# Shaping a minibinder for a histidine phosphatase

The target is a histidine phosphatase family protein from a Flavobacteriales bacterium, possibly a single domain of it.

Target sequence: MRTLYIVRHAKSSWADVGMRDFDRPLNERGLHDAPKMARLFSARNEAVDLLVSSPANRAISTARFFAGELGNAAVQEEQGIYLADVRTLMSIIGKLPDTANHVMIFGHNPGLSELVEHLADGRLGDLPTCAIVRIDLQVESWQEVVTGTGTMAWWDTPKKD

Starting binder: QFDEEVDEDDVQEQLAVVIELYDRIVAAEESGSSNEEVQEEEIADFFRRLAIFIRKMTRFLSQ

The predicted pose of the binder on its target:
């Protein structure tokens, strides 16, 4: 069994309209929500062996808060996650190292919302910023992950209090 | 069930997807390498994503 945590980046800023989308930083709410959600996740005492993130500023910044709370988990940057569609996300998941049983990925909508629907039977709608979804995958290897191999174990958001 | 509110990240990310699809269609037209059936599917996807963007922007501006 493999575990995939799907995280949409925390809320980002529109403050500089000339800035590239790739470079947009977290805004004040994102800087509040990301460490909060990371602490809530850490309190679950669930394992994470690998953190993989879009290198876009808002995603990697979110991932670094989670890495900090989880104690020394390195964040691997994966360019392919940036604004990826489901096909690209599935390809990336299939190439994850089999030495990592519990992987957390940080990315963007609409691809992440569509990925959740693709892997699991539940329909949650569009993931809000900094949502976390845990999917349990009934596979022995990441390359075996296909539609319907996932079960949604739980989800959390900044507003779920 | 997630909140129905649309934030600026929803709008921006949907716009970025629309722009990427547009760029792919233009590149395929300039190269002349796309077959008609694949080209029609990409154009349909572009208009579908554009409609979603318009709905999200409208909701964002009205809430």
């Amino acid at each position: 069994m493999r575990t995939l945590y799907i995280v949409r980046h925390a809320k980002s800023s529109w403050a500089d309209v000339g800035m590239r989308d790739f470079d947009r930083p977290l805004n004040e709410r994102g800087l509040h929500d990301a460490p909060k959600m990371a602490r809530l996740f850490s309190a679950r005492n669930e394992a994470v062996d690998l953190l993989v993130s879009s290198p876009a500023n808002r995603a990697i910044s979110t991932a670094r808060f989670f890495a900090g709370e989880l104690g020394n988990a390195a964040v691997q940057e994966e360019q392919g996650i940036y604004l990826a569609d489901v096909r690209t996300l599935m390809s990336i998941i299939g190439k994850l190292p089999d030495t990592a049983n519990h992987v957390m990925i940080f990315g963007h909508n609409p691809g992440l919302s569509e990925l959740v629907e693709h892997l699991a039977d539940g329909r949650l709608g569009d993931l809000p910023t900094c949502a976390i979804v845990r999917i349990d995958l009934q596979v022995e290897s990441w390359q075996e992950v296909v539609t319907g191999t996932g079960t949604m174990a739980w989800w959390d958001t900044p507003k779920k209090d | 069930q997630f909140d129905e509110e649309v934030d600026e990240d929803d709008v921006q990310e949907q716009l970025a997807v629309v722009i990427e699809l547009y760029d792919r269609i233009v590149a395929a037209e300039e190269s002349g390498s796309s077959n008609e059936e694949v080209q029609e599917e990409e154009i349909a996807d572009f208009f579908r994503r554009l409609a979603i963007f318009i709905r999200k922007m409208t909701r964002f501006l009205s809430q």

The target's site includes a basic cluster (Arg8, His9, Arg24, Arg58, His108), along with Lys11 and Lys159. It also offers nonpolar surfaces at Trp14, Leu83 and Trp155, and acids at Glu114 and Asp126. The 63-residue binder meets it with a loop and two helices.

All structures and binding effects here come from computation, with nothing measured at the bench. Each trial modifies the parent sequence, meaning the best design so far. Substitutions are always in the binder, while residues with three-letter names are the target's unless marked otherwise.

## Trial 1

What follows from D10W and R49K, when binder Asp10 forms a salt bridge with Arg8 and binder Arg49 forms one with Glu114? Predicted binding is greatly reduced, and no reliable pose emerges. Replacing an acid with a bulky ring probably costs more than exchanging two bases, though the substitutions are not tested separately.

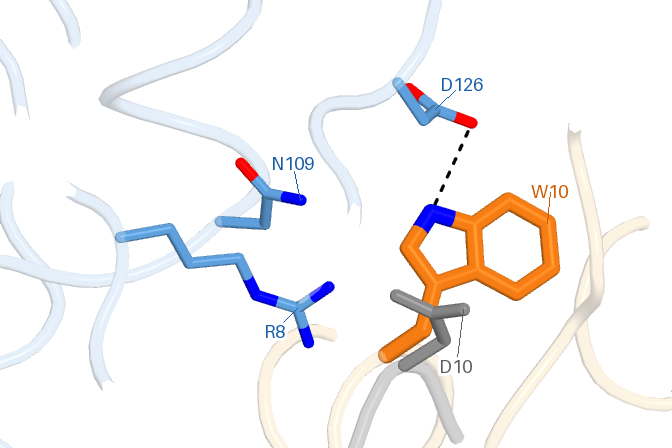
D10W near Arg8 and Asp126, with the old side chain gray, the new one orange and target residues blue. Dashes in these pictures mark polar contacts in a single prediction; the description keeps to bonds found in a majority of the models.

## Trial 2

What if D7E and D10E lengthen the acids that pair with Lys11 and Arg8? The predicted effect is positive, and this becomes the parent sequence. Both salt bridges persist in a shifted pose, and binder Glu7 also reaches Lys159, which binder Asp3 and Glu5 release. Binder Asp9 now pairs with Lys11, and binder Glu13 with Arg24. Either the longer reach or the repositioning may account for the gain.

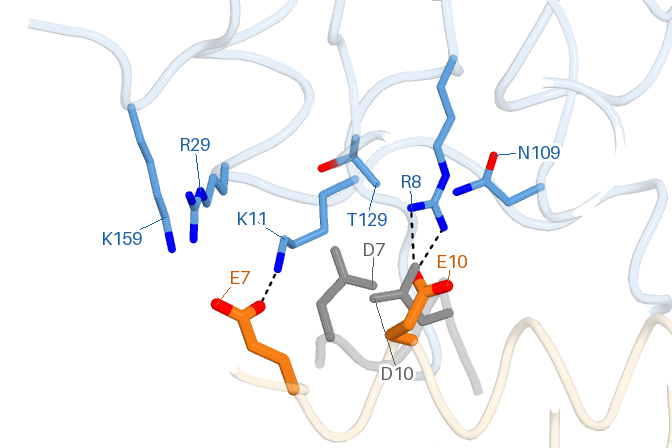
D7E and D10E with Arg8, Lys11 and Lys159.

## Trial 3

Binder Asp9 pairs with Lys11, and binder Ile52 rests against Pro110, so how do D9Q and I52V fare? The variant is far inferior by the score and cannot be placed with confidence. Losing a negative charge in basic surroundings is a plausible cause, although the smaller valine may contribute.

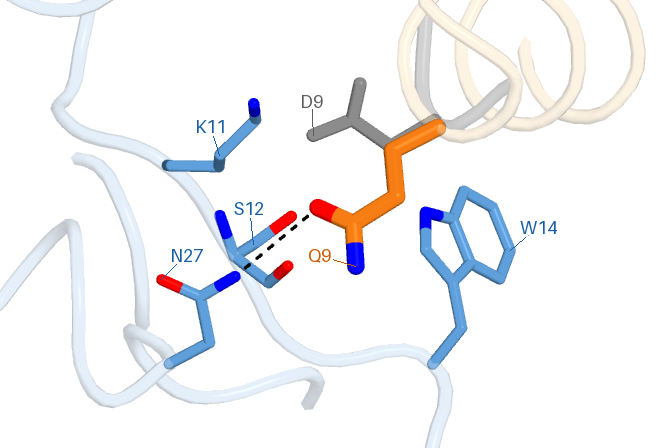
D9Q beside Lys11, Ser12 and Trp14.

## Trial 4

What do R48W and R49S do, when the first arginine pairs with Glu114 and the second touches Asp85 and Pro110 and hydrogen-bonds to the Ala84 backbone? They are computed to be unfavorable. The tryptophan only grazes Glu114 and the serine makes no lasting contact, suggesting that this patch suits long, positive side chains.

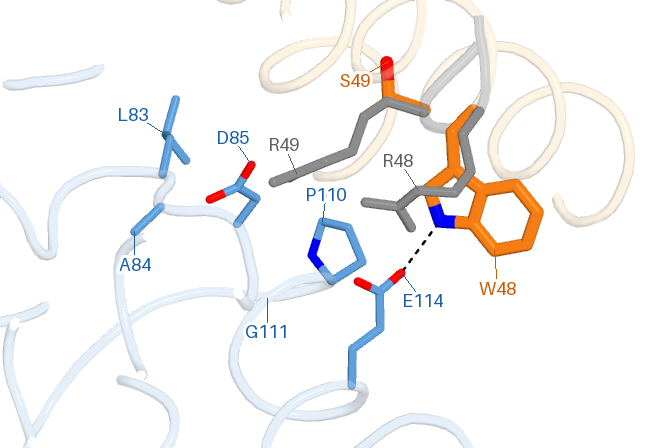
R48W and R49S near Ala84, Asp85, Pro110 and Glu114.

## Trial 5

Binder Glu13 pairs with Arg24 and Arg58, hydrogen-bonds to His9 and touches Trp14, while binder Val17 brushes Leu83 and Asn109. What comes of E13R and V17L? The predicted effect is strongly negative, with no dependable pose. The target's arginines would probably repel another arginine.

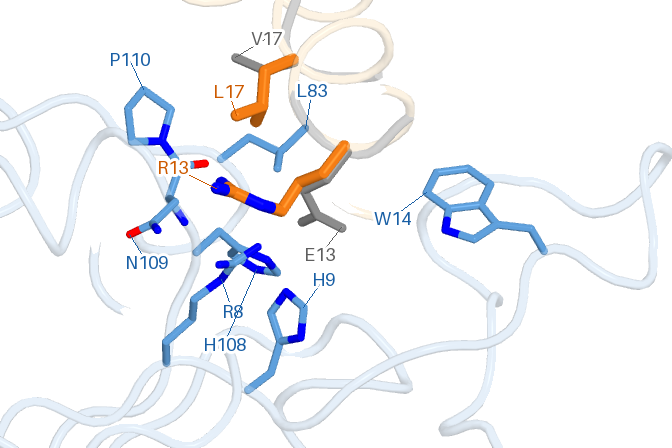
E13R and V17L drawn on the parent's pose, with Arg8, His9 and Leu83.

## Trial 6

How does the interface respond to E10N and R48Q, which put amides in place of the partners of Arg8 and Glu114? Predicted binding falls sharply, and the binder's position becomes uncertain. Amides can hydrogen-bond but cannot form salt bridges, so either lost charge could be responsible.

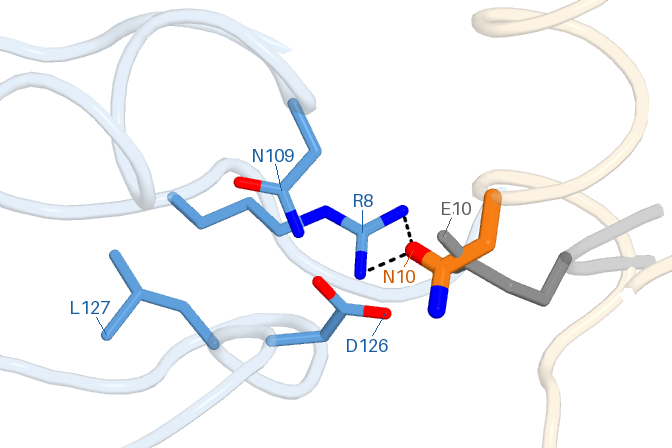
E10N with Arg8, Asn109 and Asp126.

## Trial 7

Binder Asp9 attracts Lys11, whereas binder Asp45 sits near the like-charged Asp85. Where does the balance fall with D9L and D45N? The pair is computed to be highly unfavorable and yields no trustworthy pose. Any relief of repulsion seems outweighed by losing the acid at position 9.

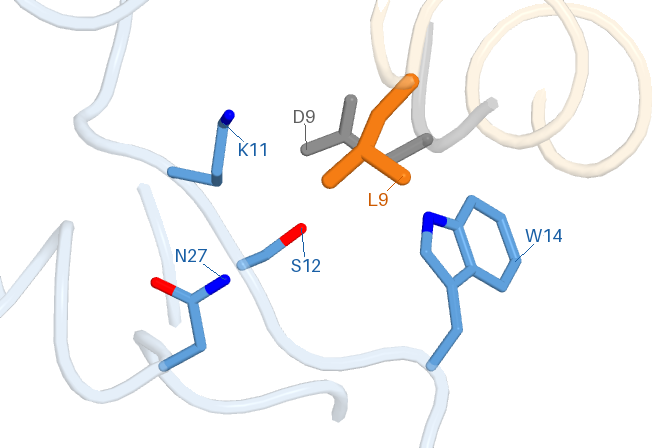
D9L near Lys11, Ser12 and Trp14.

## Trial 8

What happens when D9K reverses the charge facing Lys11 and E13D shortens the acid facing Arg24 and Arg58? By the score, the result is far inferior, and its placement is unresolved. Since E13D preserves charge, the lysine is the likelier cause.

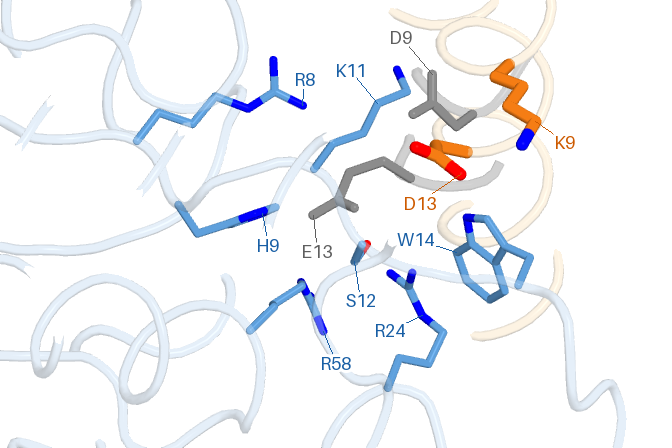
D9K and E13D with Lys11, Arg24 and Arg58.

## Trial 9

Binder Gln12 and Ala16 lie against Trp14, binder Glu13 faces the basic cluster, and the binder's own Arg24 hydrogen-bonds to the Tyr82 backbone. What do Q12V, E13L, A16R and R24D bring? A large drop in predicted binding follows, without a credible pose. Removing the acid at position 13 may matter, but four simultaneous substitutions obscure the cause.

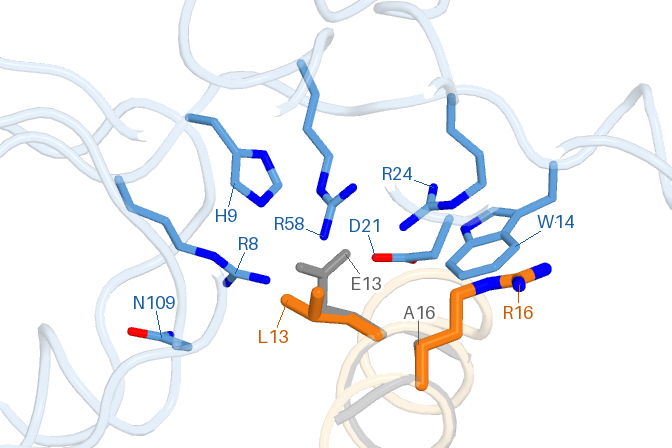
E13L and A16R overlaid on the parent's pose, near target Trp14, Asp21 and Arg24.

## Trial 10

What about Q1Y and E7Q in the loop, where binder Gln1 skims Arg123 and Leu124, and binder Glu7 pairs with Lys11 and Lys159? The predicted effect is negative, and the new contacts cannot be assigned. Neutralizing the partner of the lysines is a reasonable explanation, though the tyrosine is not tested alone.

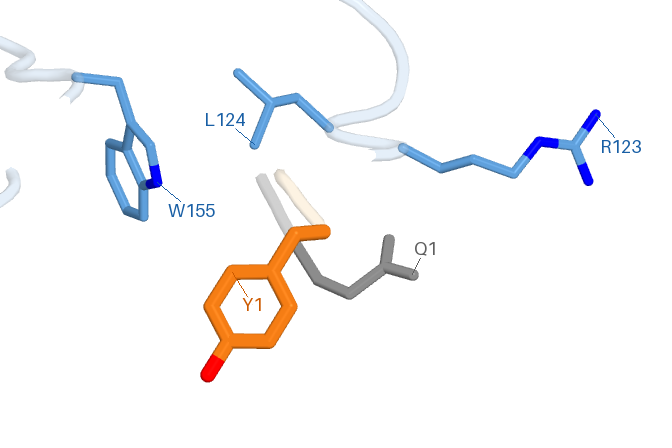
Q1Y beside Arg123, Leu124 and Trp155.

## Trial 11

Binder Phe2 nestles against Leu124 through Pro128, Trp155 and Thr157, with a backbone hydrogen bond to Leu124. How does F2N fare alongside D9Y, which replaces the partner of Lys11? The combination is computed to be very unfavorable, with no settled pose. It gives up both a nonpolar ring and a charge, and either might explain the loss.

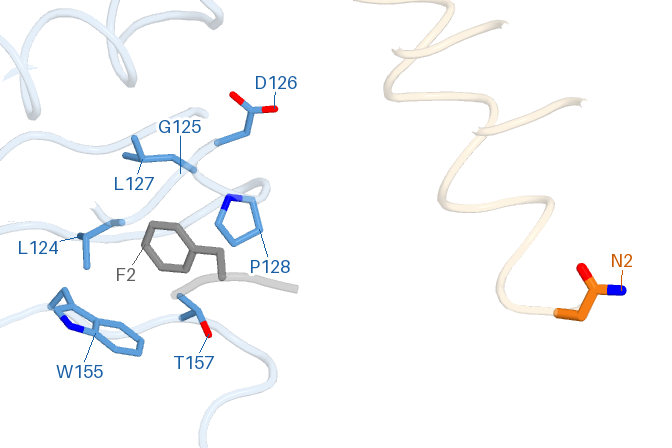
F2N drawn on the parent's pose, with Leu124, Pro128 and Trp155.

## Trial 12

What if E13Q puts an amide in the basic cluster while D45H replaces the acid near Asp85? Predicted binding is much reduced, leaving the pose in doubt. Glutamine nearly matches glutamate in shape, which points to charge at position 13, although the histidine could also play a part.

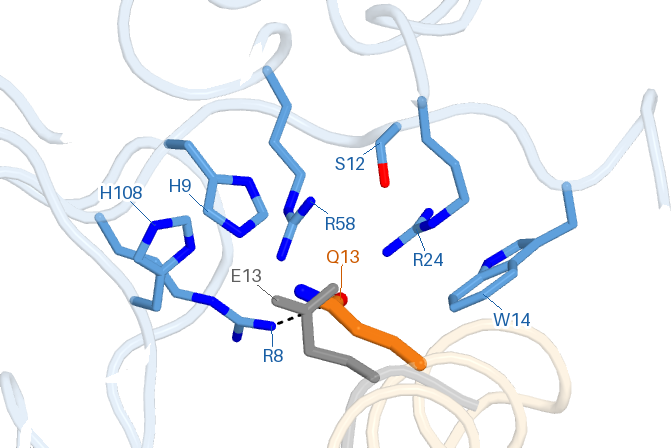
E13Q among Arg8, His9, Arg24 and Arg58.

## Trial 13

How do E13L and R48N compare with the parent sequence, whose residues pair with Arg24 and Arg58, and with Glu114, respectively? They are far inferior by the score, and no convincing arrangement appears. Neither replacement can form a salt bridge, and leucine is probably poorly suited to so polar a pocket.

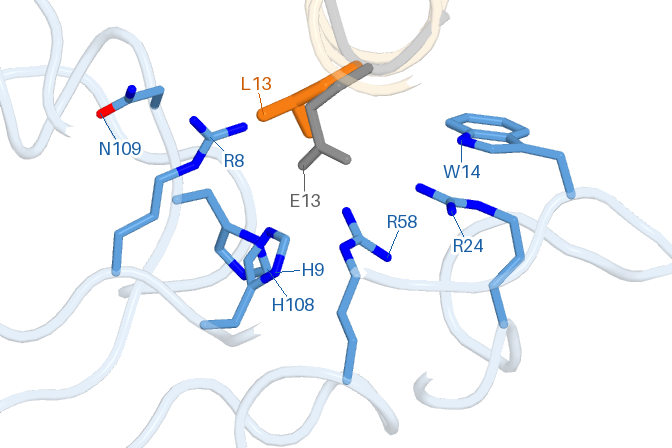
E13L overlaid on the parent's pose, with His9, Arg24 and Arg58.

## Trial 14

What results from F2R and E41K, which replace the ring against Trp155 and the acid paired with Arg87? The predicted effect is negative, with no firm placement. Arginine may fit the nonpolar patch poorly, and lysine may be repelled by Arg87.

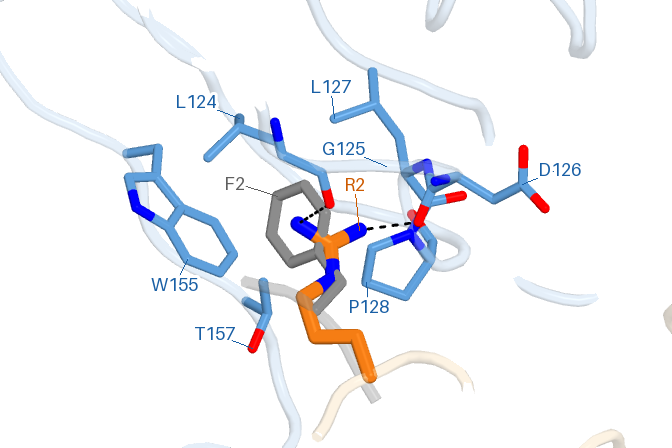
F2R near Leu124, Leu127 and Trp155.

## Trial 15

Binder Gln12 touches Trp14, and binder Glu13 engages His9, Trp14, Arg24 and Arg58. What do Q12L and E13D do? Predicted binding is greatly improved, giving a new parent sequence. The leucine lies against Trp14, while the aspartate pairs with Arg8 and Arg24 and hydrogen-bonds to Trp14. Leucine plausibly suits the aromatic face better, and the shorter acid still complements the arginines, but their shares are unknown. E13D also appears in trial 8, which strengthens the case against D9K there.

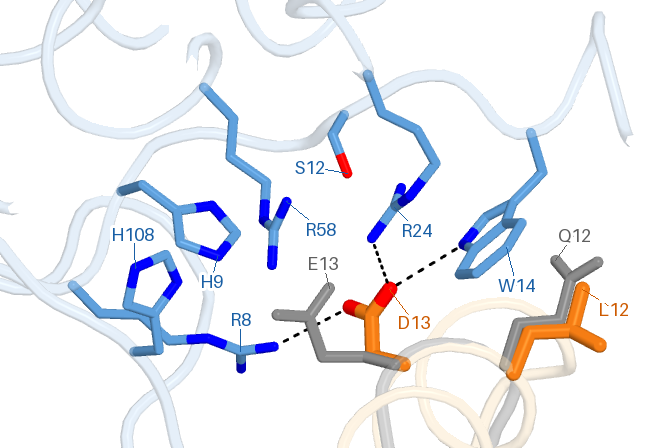
Q12L and E13D with Arg8, Trp14 and Arg24.

## Trial 16

Binder Phe2 meets the Trp155 patch, binder Asp9 contacts Lys11 and Trp14, binder Glu10 pairs with Arg8, and binder Glu20 touches Tyr82 and Leu83. Where do F2L, D9E, E10Q and E20Q lead? The set is computed to be strongly unfavorable, and its pose is unclear. Losing the charge at position 10 would fit trials 1 and 6, but any of the four may contribute.

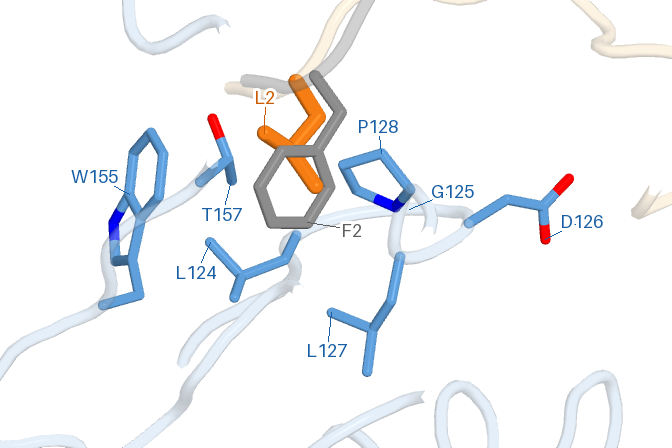
F2L beside Leu127, Pro128 and Trp155.

## Trial 17

What comes of E10D, Q14R, E20M and V38E, where the old residues respectively pair with Arg8, brush Pro110, touch Tyr82 and Leu83, and make no stable contact? The variant is superior by the score and becomes the parent sequence. The aspartate keeps Arg8, the arginine lies along Pro110 and pairs with Asp126, and the methionine rests on Leu83, while position 38 remains unengaged. As the pose shifts, binder Glu7 gains hydrogen bonds to Thr129, and binder Asp9 leaves Lys11 and Trp14. The new salt bridge and a nonpolar partner for Leu83 may both help.

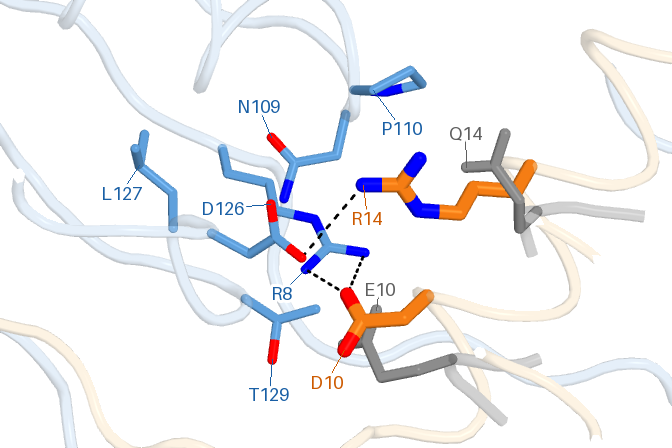
E10D and Q14R with Arg8, Pro110 and Asp126.

## Trial 18

Binder Glu7 now engages Lys11, Pro128 and Thr129, and binder Ala16 touches Asp21 and Leu83. What is the effect of E7A and A16F? Predicted binding is reduced by a wide margin. The alanine scarcely reaches Lys11, and the phenylalanine meets Trp14 and Asp21. Binder Phe2 also loses its backbone bond to Leu124, and binder Glu5 its salt bridge to Lys159. The loop appears to loosen, though added bulk at position 16 could contribute.

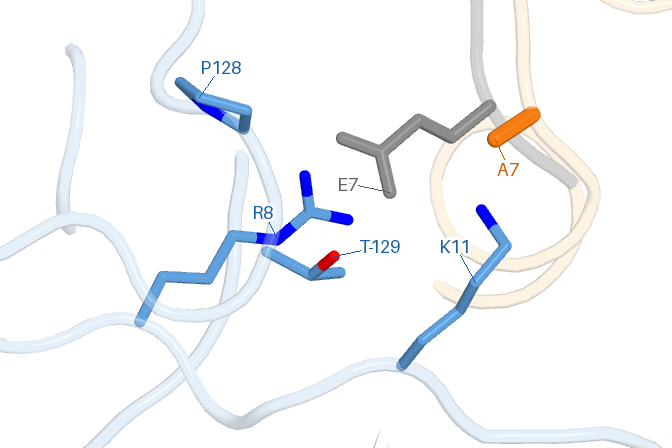
E7A near Lys11, Pro128 and Thr129.

## What the target wants

The best design comes from trial 17 and is far superior to the start by the score. It carries D7E, Q12L, E13D, Q14R, E20M and V38E, with position 10 back at aspartate, and its interface is predicted with confidence.

Final sequence: QFDEEVEEDDVLDRLAVVIMLYDRIVAAEESGSSNEEEQEEEIADFFRRLAIFIRKMTRFLSQ

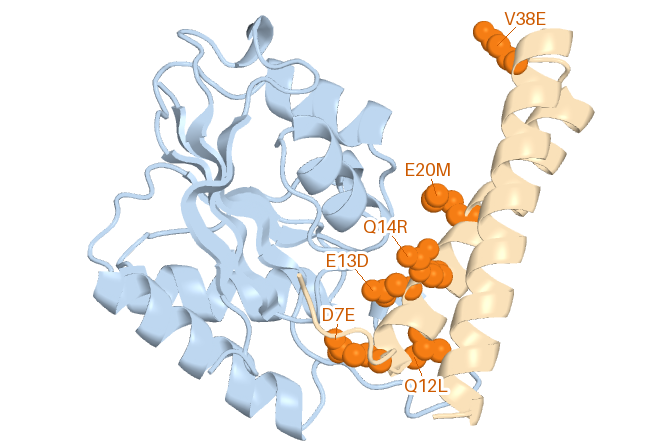
The final complex, with the target pale blue, the binder pale orange and side chains that differ from the start as orange spheres.

The predictions favor acids at binder positions 7, 9, 10 and 13. In the final model, glutamate at 7 engages Lys11 and Thr129, aspartate at 9 meets Ser12 and Arg24, aspartate at 10 pairs with Arg8, and aspartate at 13 reaches Arg8, Arg24 and Arg58. Either acid appears workable at 10 and 13.

Around these charges, the predictions favor phenylalanine at 2 against the Trp155 patch, leucine at 12 on Trp14, and alanine, valine and methionine at 16, 17 and 20 against Leu83. Binder Arg14 and Lys56 complement Asp126, while an arginine at 48 or 49, depending on the pose, pairs with Glu114.

Because every trial combines substitutions, these preferences are inferences. Still, predicted binding falls in every variant that replaces binder Phe2, alters the arginines at 48 or 49, or puts a neutral or positive residue at 7, 9, 10 or 13, so those are the changes to avoid.